# Fitting an antibody Fv to cystatin-B

This site on cystatin-B, a cysteine protease inhibitor from the fish Sphaeramia orbicularis, poses a problem of mixed chemistry. Aromatic and aliphatic side chains share the surface with glutamates and a lysine, so a binder has to cover nonpolar patches without leaving charges cut off from water and unpaired. Nothing here comes from a binding experiment: structures and outcomes alike are predicted.

Target sequence: MAKLPEKHGGSDSVNPGGYGPTEEATEGFNILCFQLKPRAQAITNEIFEDFRAISYRAQVVAGKNFIFKVHVGEENYIHIKVYCALPCYGGGVVVVDVQQNKKKTDPIEPF

Starting Fv: VH: QITLKESGPTLVKPTQTLTLTCTFSGFSLSTDGGAVSWIRQPPGKALEWLALILPDGKTFNNPSLKSRLTVTKDTSKNQVVLTMTNMDPVDTATYYCARLNTQSSLDYWGQGTLVTVSS VL: DIQMTQSPSSLSTSVGDRVTITCRASQGLYFGVAWYQQKPGKAPKLLIYEASKLQSGVASRFSGSGSGTDFTFTISSLQPEDVATYFCQQGDLIELTFGQGTKLEIK

Structure prediction before any mutation:
């Protein structure tokens, strides 16, 4: 049976997609993202010259979902979706998906 | 404007069950709006995390108190309820509810309610 | 779990002085720490998040720095209204843990 569309009241979520605001990626998140470089290269079949997290948006779920904007060389950026299993800081970290060919100014959109 | 407020009894006898309600406004339990956490502070002592309830209703309790704590929500009322069984005088503390945001910080706190456990 | 060790436990200094409080985590943190101010009889107030980001509406004399296991909270020029207890908090794990606090007084 197909899922029926859910209707929301007029005062529902201000952030469609359920992610928080864009935040600057700090040193800890840069370290995390750098550890994920091989997985992102495997998913995309690319070799990235650089791999520096610039910013992120996050969801509060059972664990934590992130979407990171990552600089990968010259004017080239990617967005990587990462799931940190509960407990994410002692548990598994999974690269869920990657969007390529992004610009520095492209907003982080849920995928 | 985001606010949280704790309500419930201020005096409880040993062995009784404590029930506290957190009523909040200005945000909802949502993956982009954050979660609600319970924290307590015995007089003159450090803060102790008690529990967290996520937007989907999943809960996490402090392991040292695990079997004593239950957290539930009523999304239609913007309320979260903490139940703590078998109260003891060492549980005398100010109890707070607070919002845990997407940056893992407690950015809004209720003013707290002092619960005294004595005969 | 992640243990948070804060130092000093208390500090007495003069208006206008620079104040430094440190917090050490038992393991490296990705989110860094949050810093809270708590005045007697009041709830804690968030000042700094993710080690170094200033919460909206908080005075610029408050700052934070550090990464990994070692974090520092600074008041650049102590004001009379800054008398309070200060706590660090890690949010890397869902089981939140707090430093034991630093009581700041003016001599």
């Amino acid at each position: 049976m197909a899922k029926l569309p859910e209707k929301h009241g007029g005062s529902d979520s201000v952030n469609p997609g359920g992610y928080g605001p864009t935040e600057e990626a700090t040193e800890g998140f840069n370290i995390l993202c750098f550890q994920l470089k091989p997985r992102a290269q495997a998913i995309t079949n690319e070799i990235f010259e650089d791999f520096r997290a610039i910013s992120y948006r996050a969801q509060v779920v059972a664990g934590k979902n992130f979407i990171f904007k990552v600089h990968v060389g010259e004017e080239n950026y990617i967005h990587i979706k990462v799931y940190c299993a509960l407990p994410c800081y002692g548990g598994g970290v999974v690269v869920v998906d990657v969007q390529q060919n992004k610009k520095k100014t492209d907003p982080i959109e849920p995928f | 404007q985001i606010t949280l407020k704790e309500s419930g009894p201020t005096l409880v006898k040993p062995t009784q069950t404590l029930t506290l309600t957190c009523t909040f406004s200005g945000f909802s339990l949502s993956t982009d709006g954050g979660a609600v956490s319970w924290i307590r502070q015995p007089p003159g002592k450090a803060l102790e995390w008690l529990a967290l309830i996520l937007p989907d209703g999943k809960t996490f309790n402090n392991p040292s108190l695990k079997s004593r704590l239950t957290v539930t929500k009523d999304t239609s009322k913007n309320q979260v309820v903490l139940t703590m069984t078998n109260m003891d005088p060492v549980d005398t503390a100010t109890y707070y509810c607070a919002r845990l945001n997407t940056q893992s910080s407690l950015d809004y706190w209720g003013q707290g309610t002092l619960v005294t456990v004595s005969s | 779990d992640i243990q948070m060790t804060q130092s000093p436990s208390s500090l007495s200094t003069s208006v206008g002085d620079r104040v430094t409080i440190t917090c050490r985590a038992s393991q490296g943190l990705y989110f860094g720490v949050a810093w809270y101010q708590q005045k007697p009889g009041k709830a804690p107030k968030l000042l700094i998040y993710e080690a170094s980001k200033l919460q909206s509406g908080v005075a610029s004399r408050f700052s934070g720095s550090g990464s990994g296991t070692d974090f520092t909270f600074t008041i650049s020029s102590l004001q009379p209204e800054d008398v309070a207890t200060y706590f660090c908090q890690q949010g890397d794990l869902i089981e939140l843990t707090f430093g034991q606090g630093t009581k700041l007084e003016i001599k």

Numbering runs sequentially along each chain rather than by an antibody scheme. Binder residues are marked VH or VL, and each trial is compared with the parent, meaning the best design so far.

## VH CDR-H1 and CDR-H2

The first trial changes VH lysine 58 to tyrosine in CDR-H2, where the lysine rests against target Ala62. The variant is a poorer predicted binder. It yields no reliable pose, so whether the lost charge or the added ring is responsible remains open.

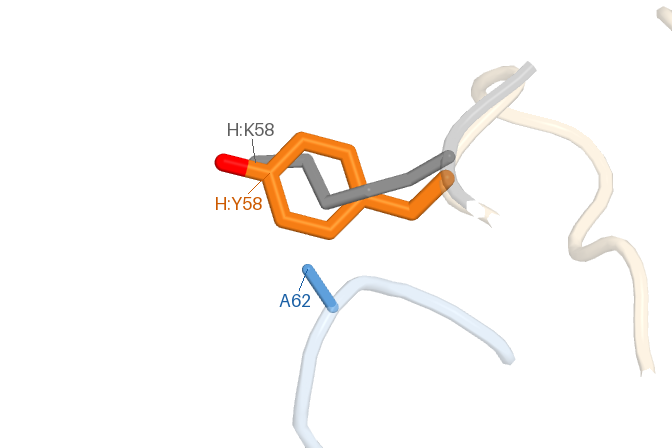
VH lysine 58 to tyrosine is overlaid on the parent's pose near target Ala62, with the old side chain gray, the new one orange and the target's residues blue. Dashes in these pictures mark polar contacts in a single prediction; the text goes by what most predictions agree on, which may be fewer bonds.

Next is VH alanine 35 to tyrosine, at a CDR-H1 position that only grazes target Val60. Predicted binding is greatly reduced. The variant cannot be placed with confidence, but a plausible inference is that a phenol ring does not fit where a methyl group sits.

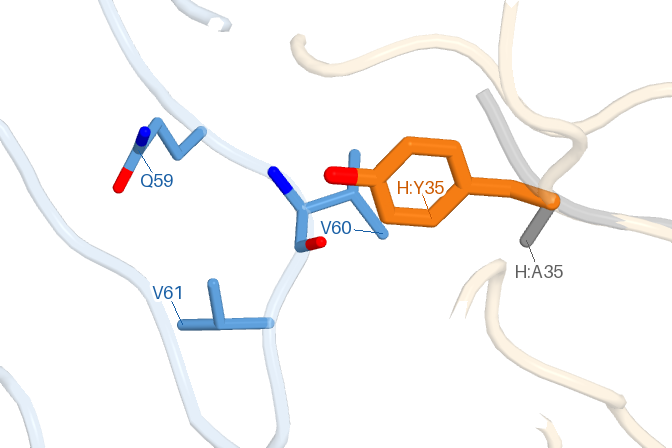
VH alanine 35 to tyrosine is overlaid on the parent's pose beside target Gln59, Val60 and Val61.

## The target's helix and the loop around Pro87

The replacement of VL tyrosine 30 to aspartate alters a CDR-L1 residue that lies against target Gly28, Phe29, Leu32 and Tyr89 and hydrogen-bonds to Gln35. It ranks far lower than the parent. No dependable pose emerges, though a short, charged side chain is probably ill suited to covering this largely nonpolar patch.

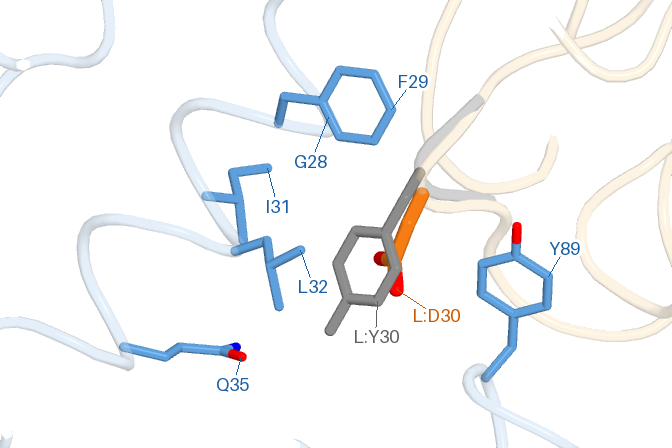
VL tyrosine 30 to aspartate is overlaid on the parent's pose among target Gly28, Phe29, Leu32, Gln35 and Tyr89.

In CDR-H2, VH phenylalanine 60 to methionine exchanges a ring that leans on target Leu86. The variant outperforms the parent in silico and takes its place. Methionine only brushes Leu86. Elsewhere, VH Thr102 gains a backbone hydrogen bond to target Lys64 and VL Glu50 meets target Phe29, while VH Asp32 loses its bond to the target's Asn15 backbone and VL Tyr30 leaves target Gly28 and Phe29. The flexible side chain may let the Fv settle differently, since the local contact alone does not explain the gain.

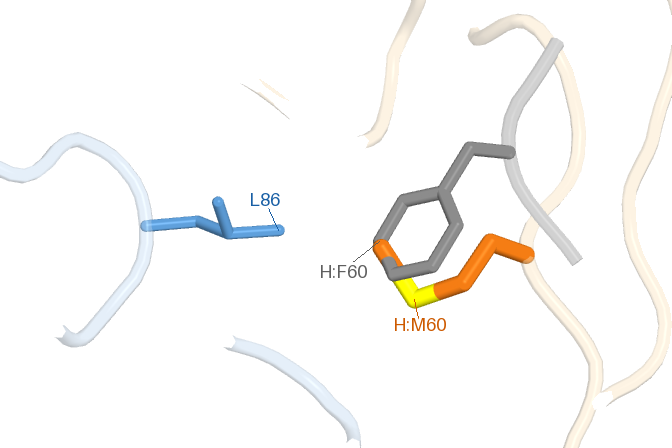
VH phenylalanine 60 to methionine is shown beside target Leu86.

The following trial pairs VH glycine 33 to serine in CDR-H1 with VL leucine 93 to tryptophan in CDR-L3. The glycine skims target Gly17 and Gly18, and the leucine sits against target Pro87. Predicted binding is improved, and both replacements are carried forward. The serine lightly touches target Gly18, Gly20 and Val60, while the tryptophan covers Leu86 as well as Pro87. A broad indole suits such a nonpolar loop, but neither replacement is tested alone, so the credit cannot be divided.

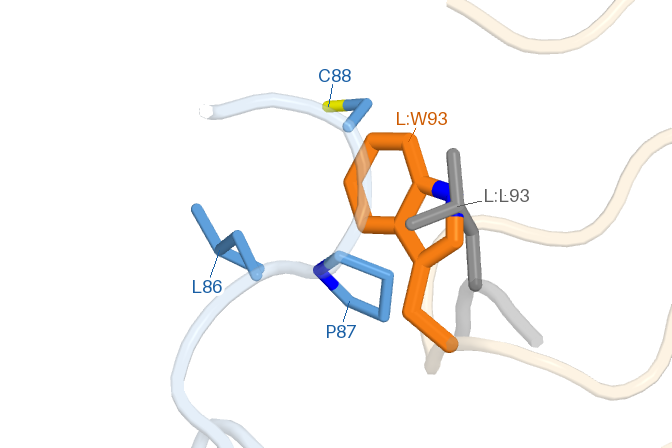
VL leucine 93 to tryptophan is shown with target Leu86, Pro87 and Cys88.

## VH CDR-H3

With VH serine 104 to lysine, the residue replaced is one that hydrogen-bonds to target Lys64. The result is a much poorer predicted binder, with no trustworthy pose. A long cation next to another lysine would be expected to bring both crowding and repulsion.

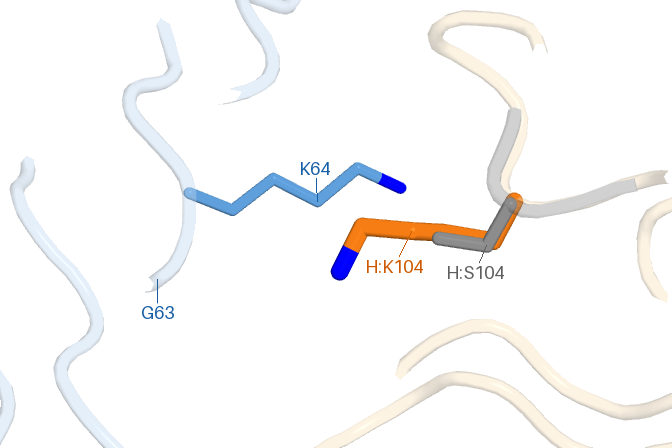
VH serine 104 to lysine is overlaid on the parent's pose near target Gly63 and Lys64.

Nearby, VH threonine 102 to methionine changes a residue that nestles against target Gly20, Ala58 and Val60 and bonds through its backbone to Lys64. This variant ranks far lower. Methionine keeps all the same partners, so the contacts do not explain the drop. The spot may prefer threonine's compact, branched shape.

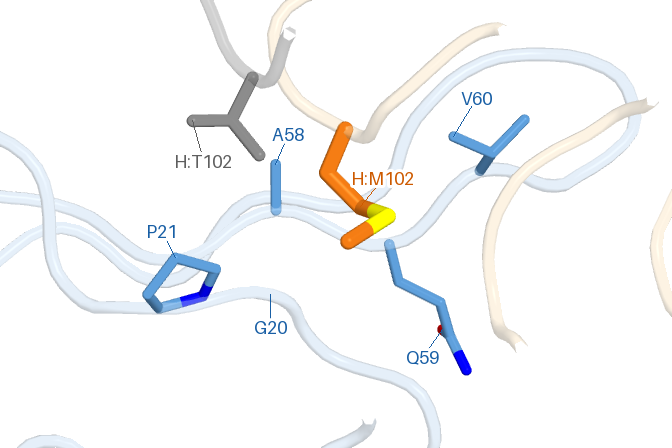
VH threonine 102 to methionine is shown among target Gly20, Pro21, Ala58, Gln59 and Val60.

Between those positions, VH glutamine 103 to arginine replaces a neutral side chain lying against target Glu23. The variant is a better predicted binder and becomes the parent. Arginine keeps that contact, adds a salt bridge to Glu23 and reaches target Pro21. VL Tyr30 also picks up target Ile31, Cys88 and Tyr89, while VL Trp93 lets go of target Leu86. Charge pairing is the likeliest reason for the gain, although the rearranged packing may contribute.

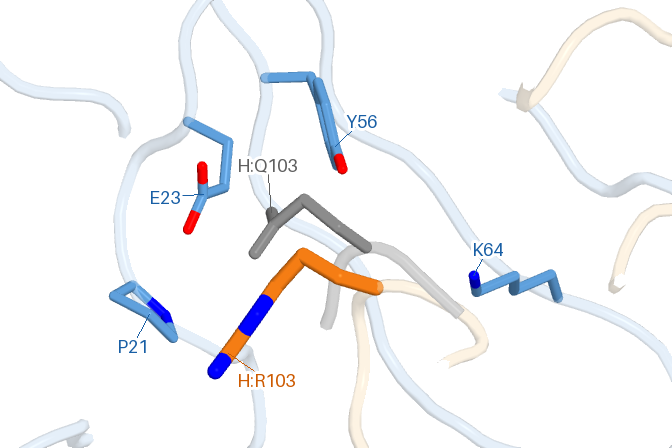
VH glutamine 103 to arginine is shown with target Pro21, Glu23, Tyr56 and Lys64.

## The aromatic pair in VL CDR-L1

VL phenylalanine 31 to tryptophan enlarges a ring that, in the current parent, contacts target Phe29, Phe66, Leu86 and Cys88. Predicted binding is sharply reduced. Tryptophan retains only Phe29 and Phe66, and packing is also lost between VL Tyr30 and target Ile31, VL Tyr49 and target Glu23, and VL Glu50 and target Phe29. The indole seems too bulky for this hydrophobic cluster and probably unsettles its neighbors.

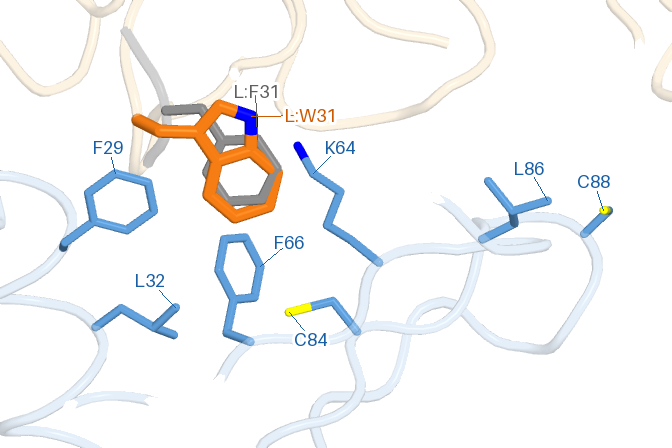
VL phenylalanine 31 to tryptophan is shown among target Phe29, Lys64, Phe66, Leu86 and Cys88.

Next door, VL tyrosine 30 to phenylalanine removes just a hydroxyl. The tyrosine now touches target Gly28, Ile31, Leu32, Cys88 and Tyr89 and hydrogen-bonds to Gln35. Predicted binding is essentially unchanged, and the parent keeps its tyrosine. Phenylalanine gives up the Gln35 bond and the Ile31 contact but holds the rest, suggesting that the ring matters more than the hydroxyl.

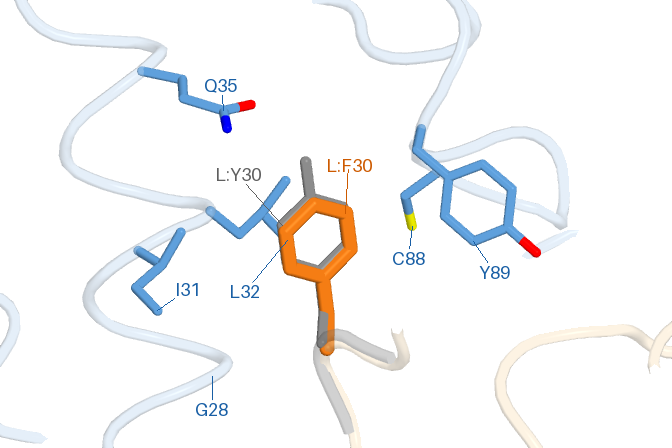
VL tyrosine 30 to phenylalanine is shown with target Gly28, Ile31, Leu32, Gln35, Cys88 and Tyr89.

## CDR-H3, CDR-L3 and the CDR-H2 turn

One trial combines VH asparagine 101 to phenylalanine in CDR-H3 with VL aspartate 92 to tyrosine in CDR-L3. The asparagine makes only glancing contact with target Val60, as does the aspartate with target Leu86, Pro87 and Tyr89. The pair underperforms in silico by a wide margin. The phenylalanine meets target Pro21, the tyrosine finds no consistent partner, and the Fv shifts. VH Met60 gains target Leu86 and VL Trp93 gains target Cys84, but VH Arg103 loses target Pro21 and VL Tyr30 loses target Cys88 and Tyr89. Added bulk may displace established contacts, though either replacement could be responsible.

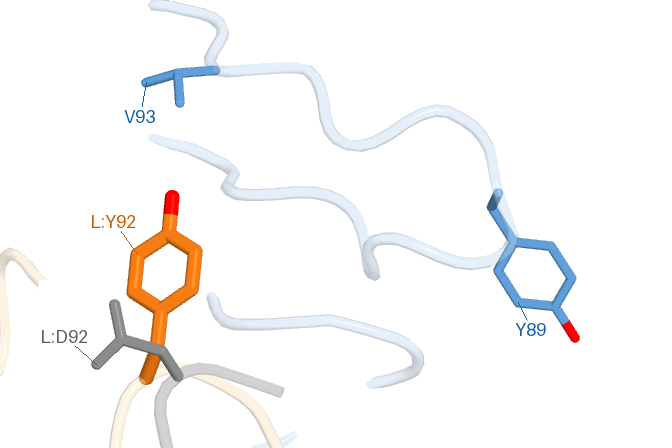
VL aspartate 92 to tyrosine is shown near target Tyr89 and Val93.

VH glycine 57 to tyrosine puts a ring at a CDR-H2 position with no stable contact to the target. It ranks about level with the parent and is not kept. The tyrosine finds no lasting partner either, which probably explains the indifference, although VL Tyr49 stops packing against target Glu23.

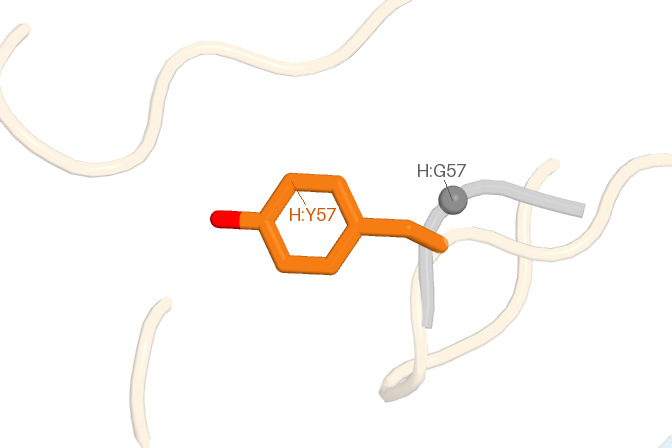
VH glycine 57 to tyrosine is shown with no target residue near enough to draw.

## Where CDR-L1 and CDR-H3 meet the target

VL tyrosine 30 to valine trades the ring spanning target Gly28, Ile31, Leu32, Cys88 and Tyr89, along with its bond to Gln35, for a small branched group. The variant ranks lower. Valine touches target Phe29, Cys88 and Tyr89, while VL Phe31 loses target Leu86 and Cys88 and VH Thr102 loses its bond to target Lys64. Taken with aspartate and phenylalanine, this suggests that the position needs a ring's reach as well as nonpolar character.

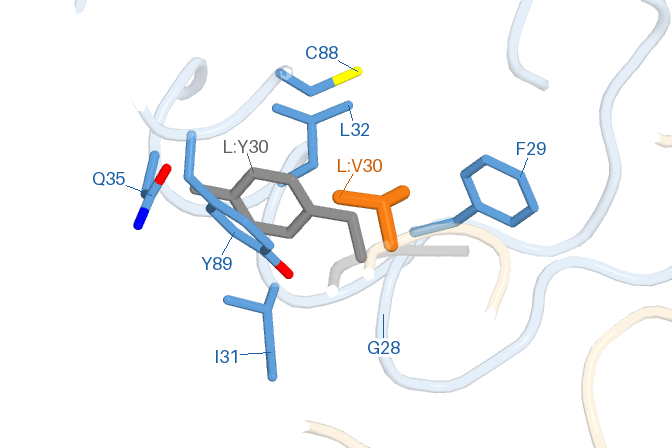
VL tyrosine 30 to valine is shown with target Gly28, Phe29, Ile31, Leu32, Cys88 and Tyr89.

VH threonine 102 to serine is tried together with VH serine 104 to aspartate. The threonine lies against target Gly20, Ala58 and Val60, and both old residues hydrogen-bond to target Lys64, the threonine through its backbone. Predicted binding is much reduced. The aspartate does form a salt bridge with Lys64, and the new serine keeps Ala58 and the backbone bond while adding hydrogen bonds to target Asp12. However, packing against Gly20 and Val60 disappears and the Fv moves, bringing VH Met60 onto target Leu86 and pulling VL Tyr30 off target Gly28, Ile31 and Tyr89. The new polar contacts apparently fail to repay the lost packing, though the two replacements cannot be judged separately.

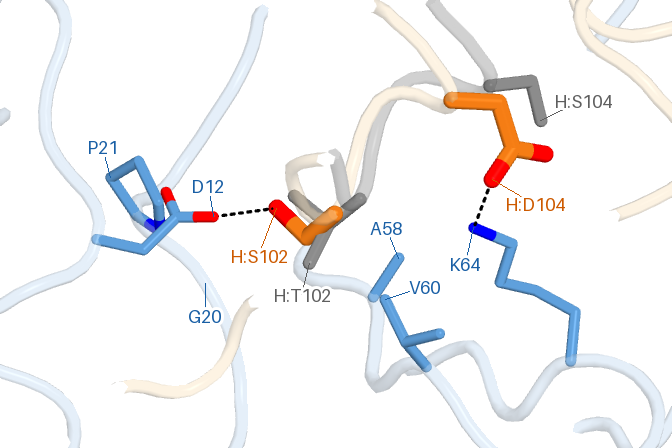
VH threonine 102 to serine and VH serine 104 to aspartate are shown with target Asp12, Gly20, Ala58, Val60 and Lys64.

Another trial joins VH arginine 103 to serine with VL phenylalanine 31 to threonine. The arginine touches target Pro21 and pairs with Glu23, and the phenylalanine sits among target Phe29, Phe66, Leu86 and Cys88. This is a far poorer predicted binder. The serine only grazes target Glu23 and Tyr56, and the threonine keeps Phe29 alone. In the altered pose, VL Tyr30 trades target Ile31 for Phe29, which VL Glu50 no longer touches. Losing the salt bridge and losing the ring probably both count.

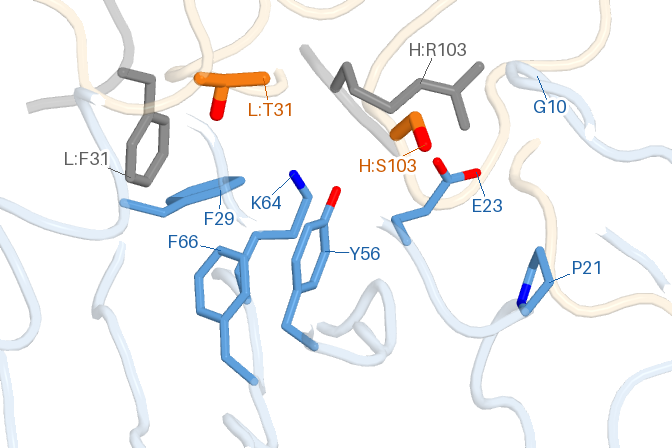
VL phenylalanine 31 to threonine and VH arginine 103 to serine are shown with target Pro21, Glu23, Phe29, Tyr56 and Phe66.

VL phenylalanine 31 to serine takes the same ring away from target Phe29, Phe66, Leu86 and Cys88, with VH Arg103 left in place. It underperforms the parent in silico. Serine reaches only Phe29, and the Fv repositions. VL Tyr30 gains packing and a backbone hydrogen bond with target Phe29 but loses Ile31, while CDR-H3 gives up its backbone bond to target Lys64 and its contact with Pro21. Since both larger and smaller residues fare worse, phenylalanine appears to match the available space.

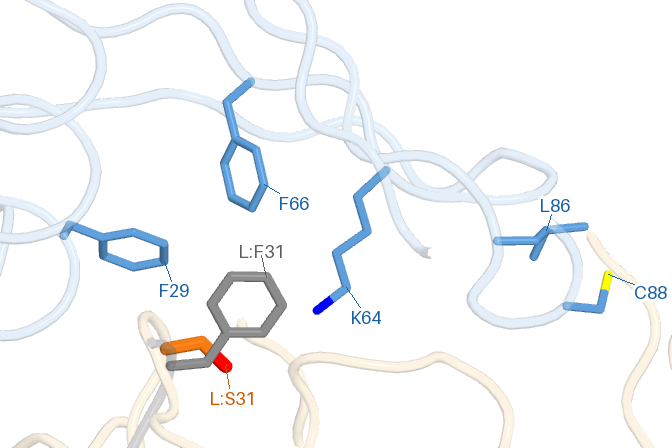
VL phenylalanine 31 to serine is shown among target Phe29, Lys64, Phe66, Leu86 and Cys88.

## The whole interface

The best design overall carries VH glycine 33 to serine, VH phenylalanine 60 to methionine, VH glutamine 103 to arginine and VL leucine 93 to tryptophan. It is a far better predicted binder than the starting Fv, and its interface is modelled with confidence.

Final Fv: VH: QITLKESGPTLVKPTQTLTLTCTFSGFSLSTDSGAVSWIRQPPGKALEWLALILPDGKTMNNPSLKSRLTVTKDTSKNQVVLTMTNMDPVDTATYYCARLNTRSSLDYWGQGTLVTVSS VL: DIQMTQSPSSLSTSVGDRVTITCRASQGLYFGVAWYQQKPGKAPKLLIYEASKLQSGVASRFSGSGSGTDFTFTISSLQPEDVATYFCQQGDWIELTFGQGTKLEIK

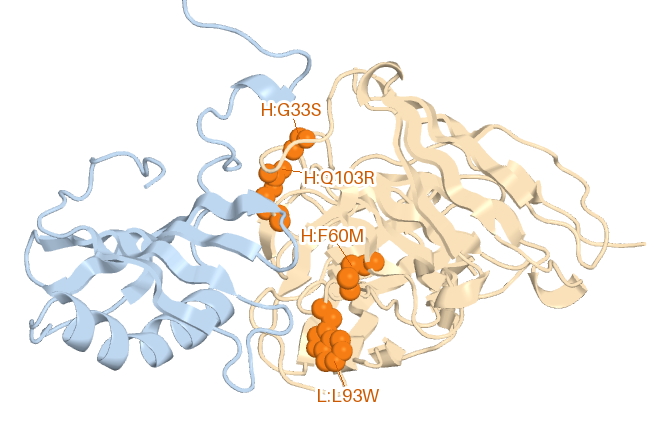
The final complex is shown with the target pale blue, the binder pale orange and the side chains that differ from the start as orange spheres.

The predictions favor a pair of aromatic rings in CDR-L1: tyrosine or phenylalanine at VL 30 against the target's helix, and phenylalanine at VL 31 against target Phe29 and Phe66. In CDR-H3 they favor compact threonine at VH 102, arginine at VH 103 to pair with target Glu23, and small, neutral serine at VH 104 beside target Lys64.

Around that core, they prefer methionine to phenylalanine at VH 60. They also favor the combination of VL Trp93 on target Pro87 with VH Ser33, which hydrogen-bonds to target Asp12 in the final model. VH Leu54 covers target Val61 and Ala62, and VL Tyr49, Glu50 and Lys53 engage the region of target Glu23, Glu24 and Tyr56, but no trial tests these positions.

The predictions argue against shrinking either CDR-L1 ring, enlarging VL 31, lengthening VH 102 or VH 104, and placing tyrosine at VH 35 or VH 58. They also suggest judging any new salt bridge or aromatic contact by whether the packing around it survives.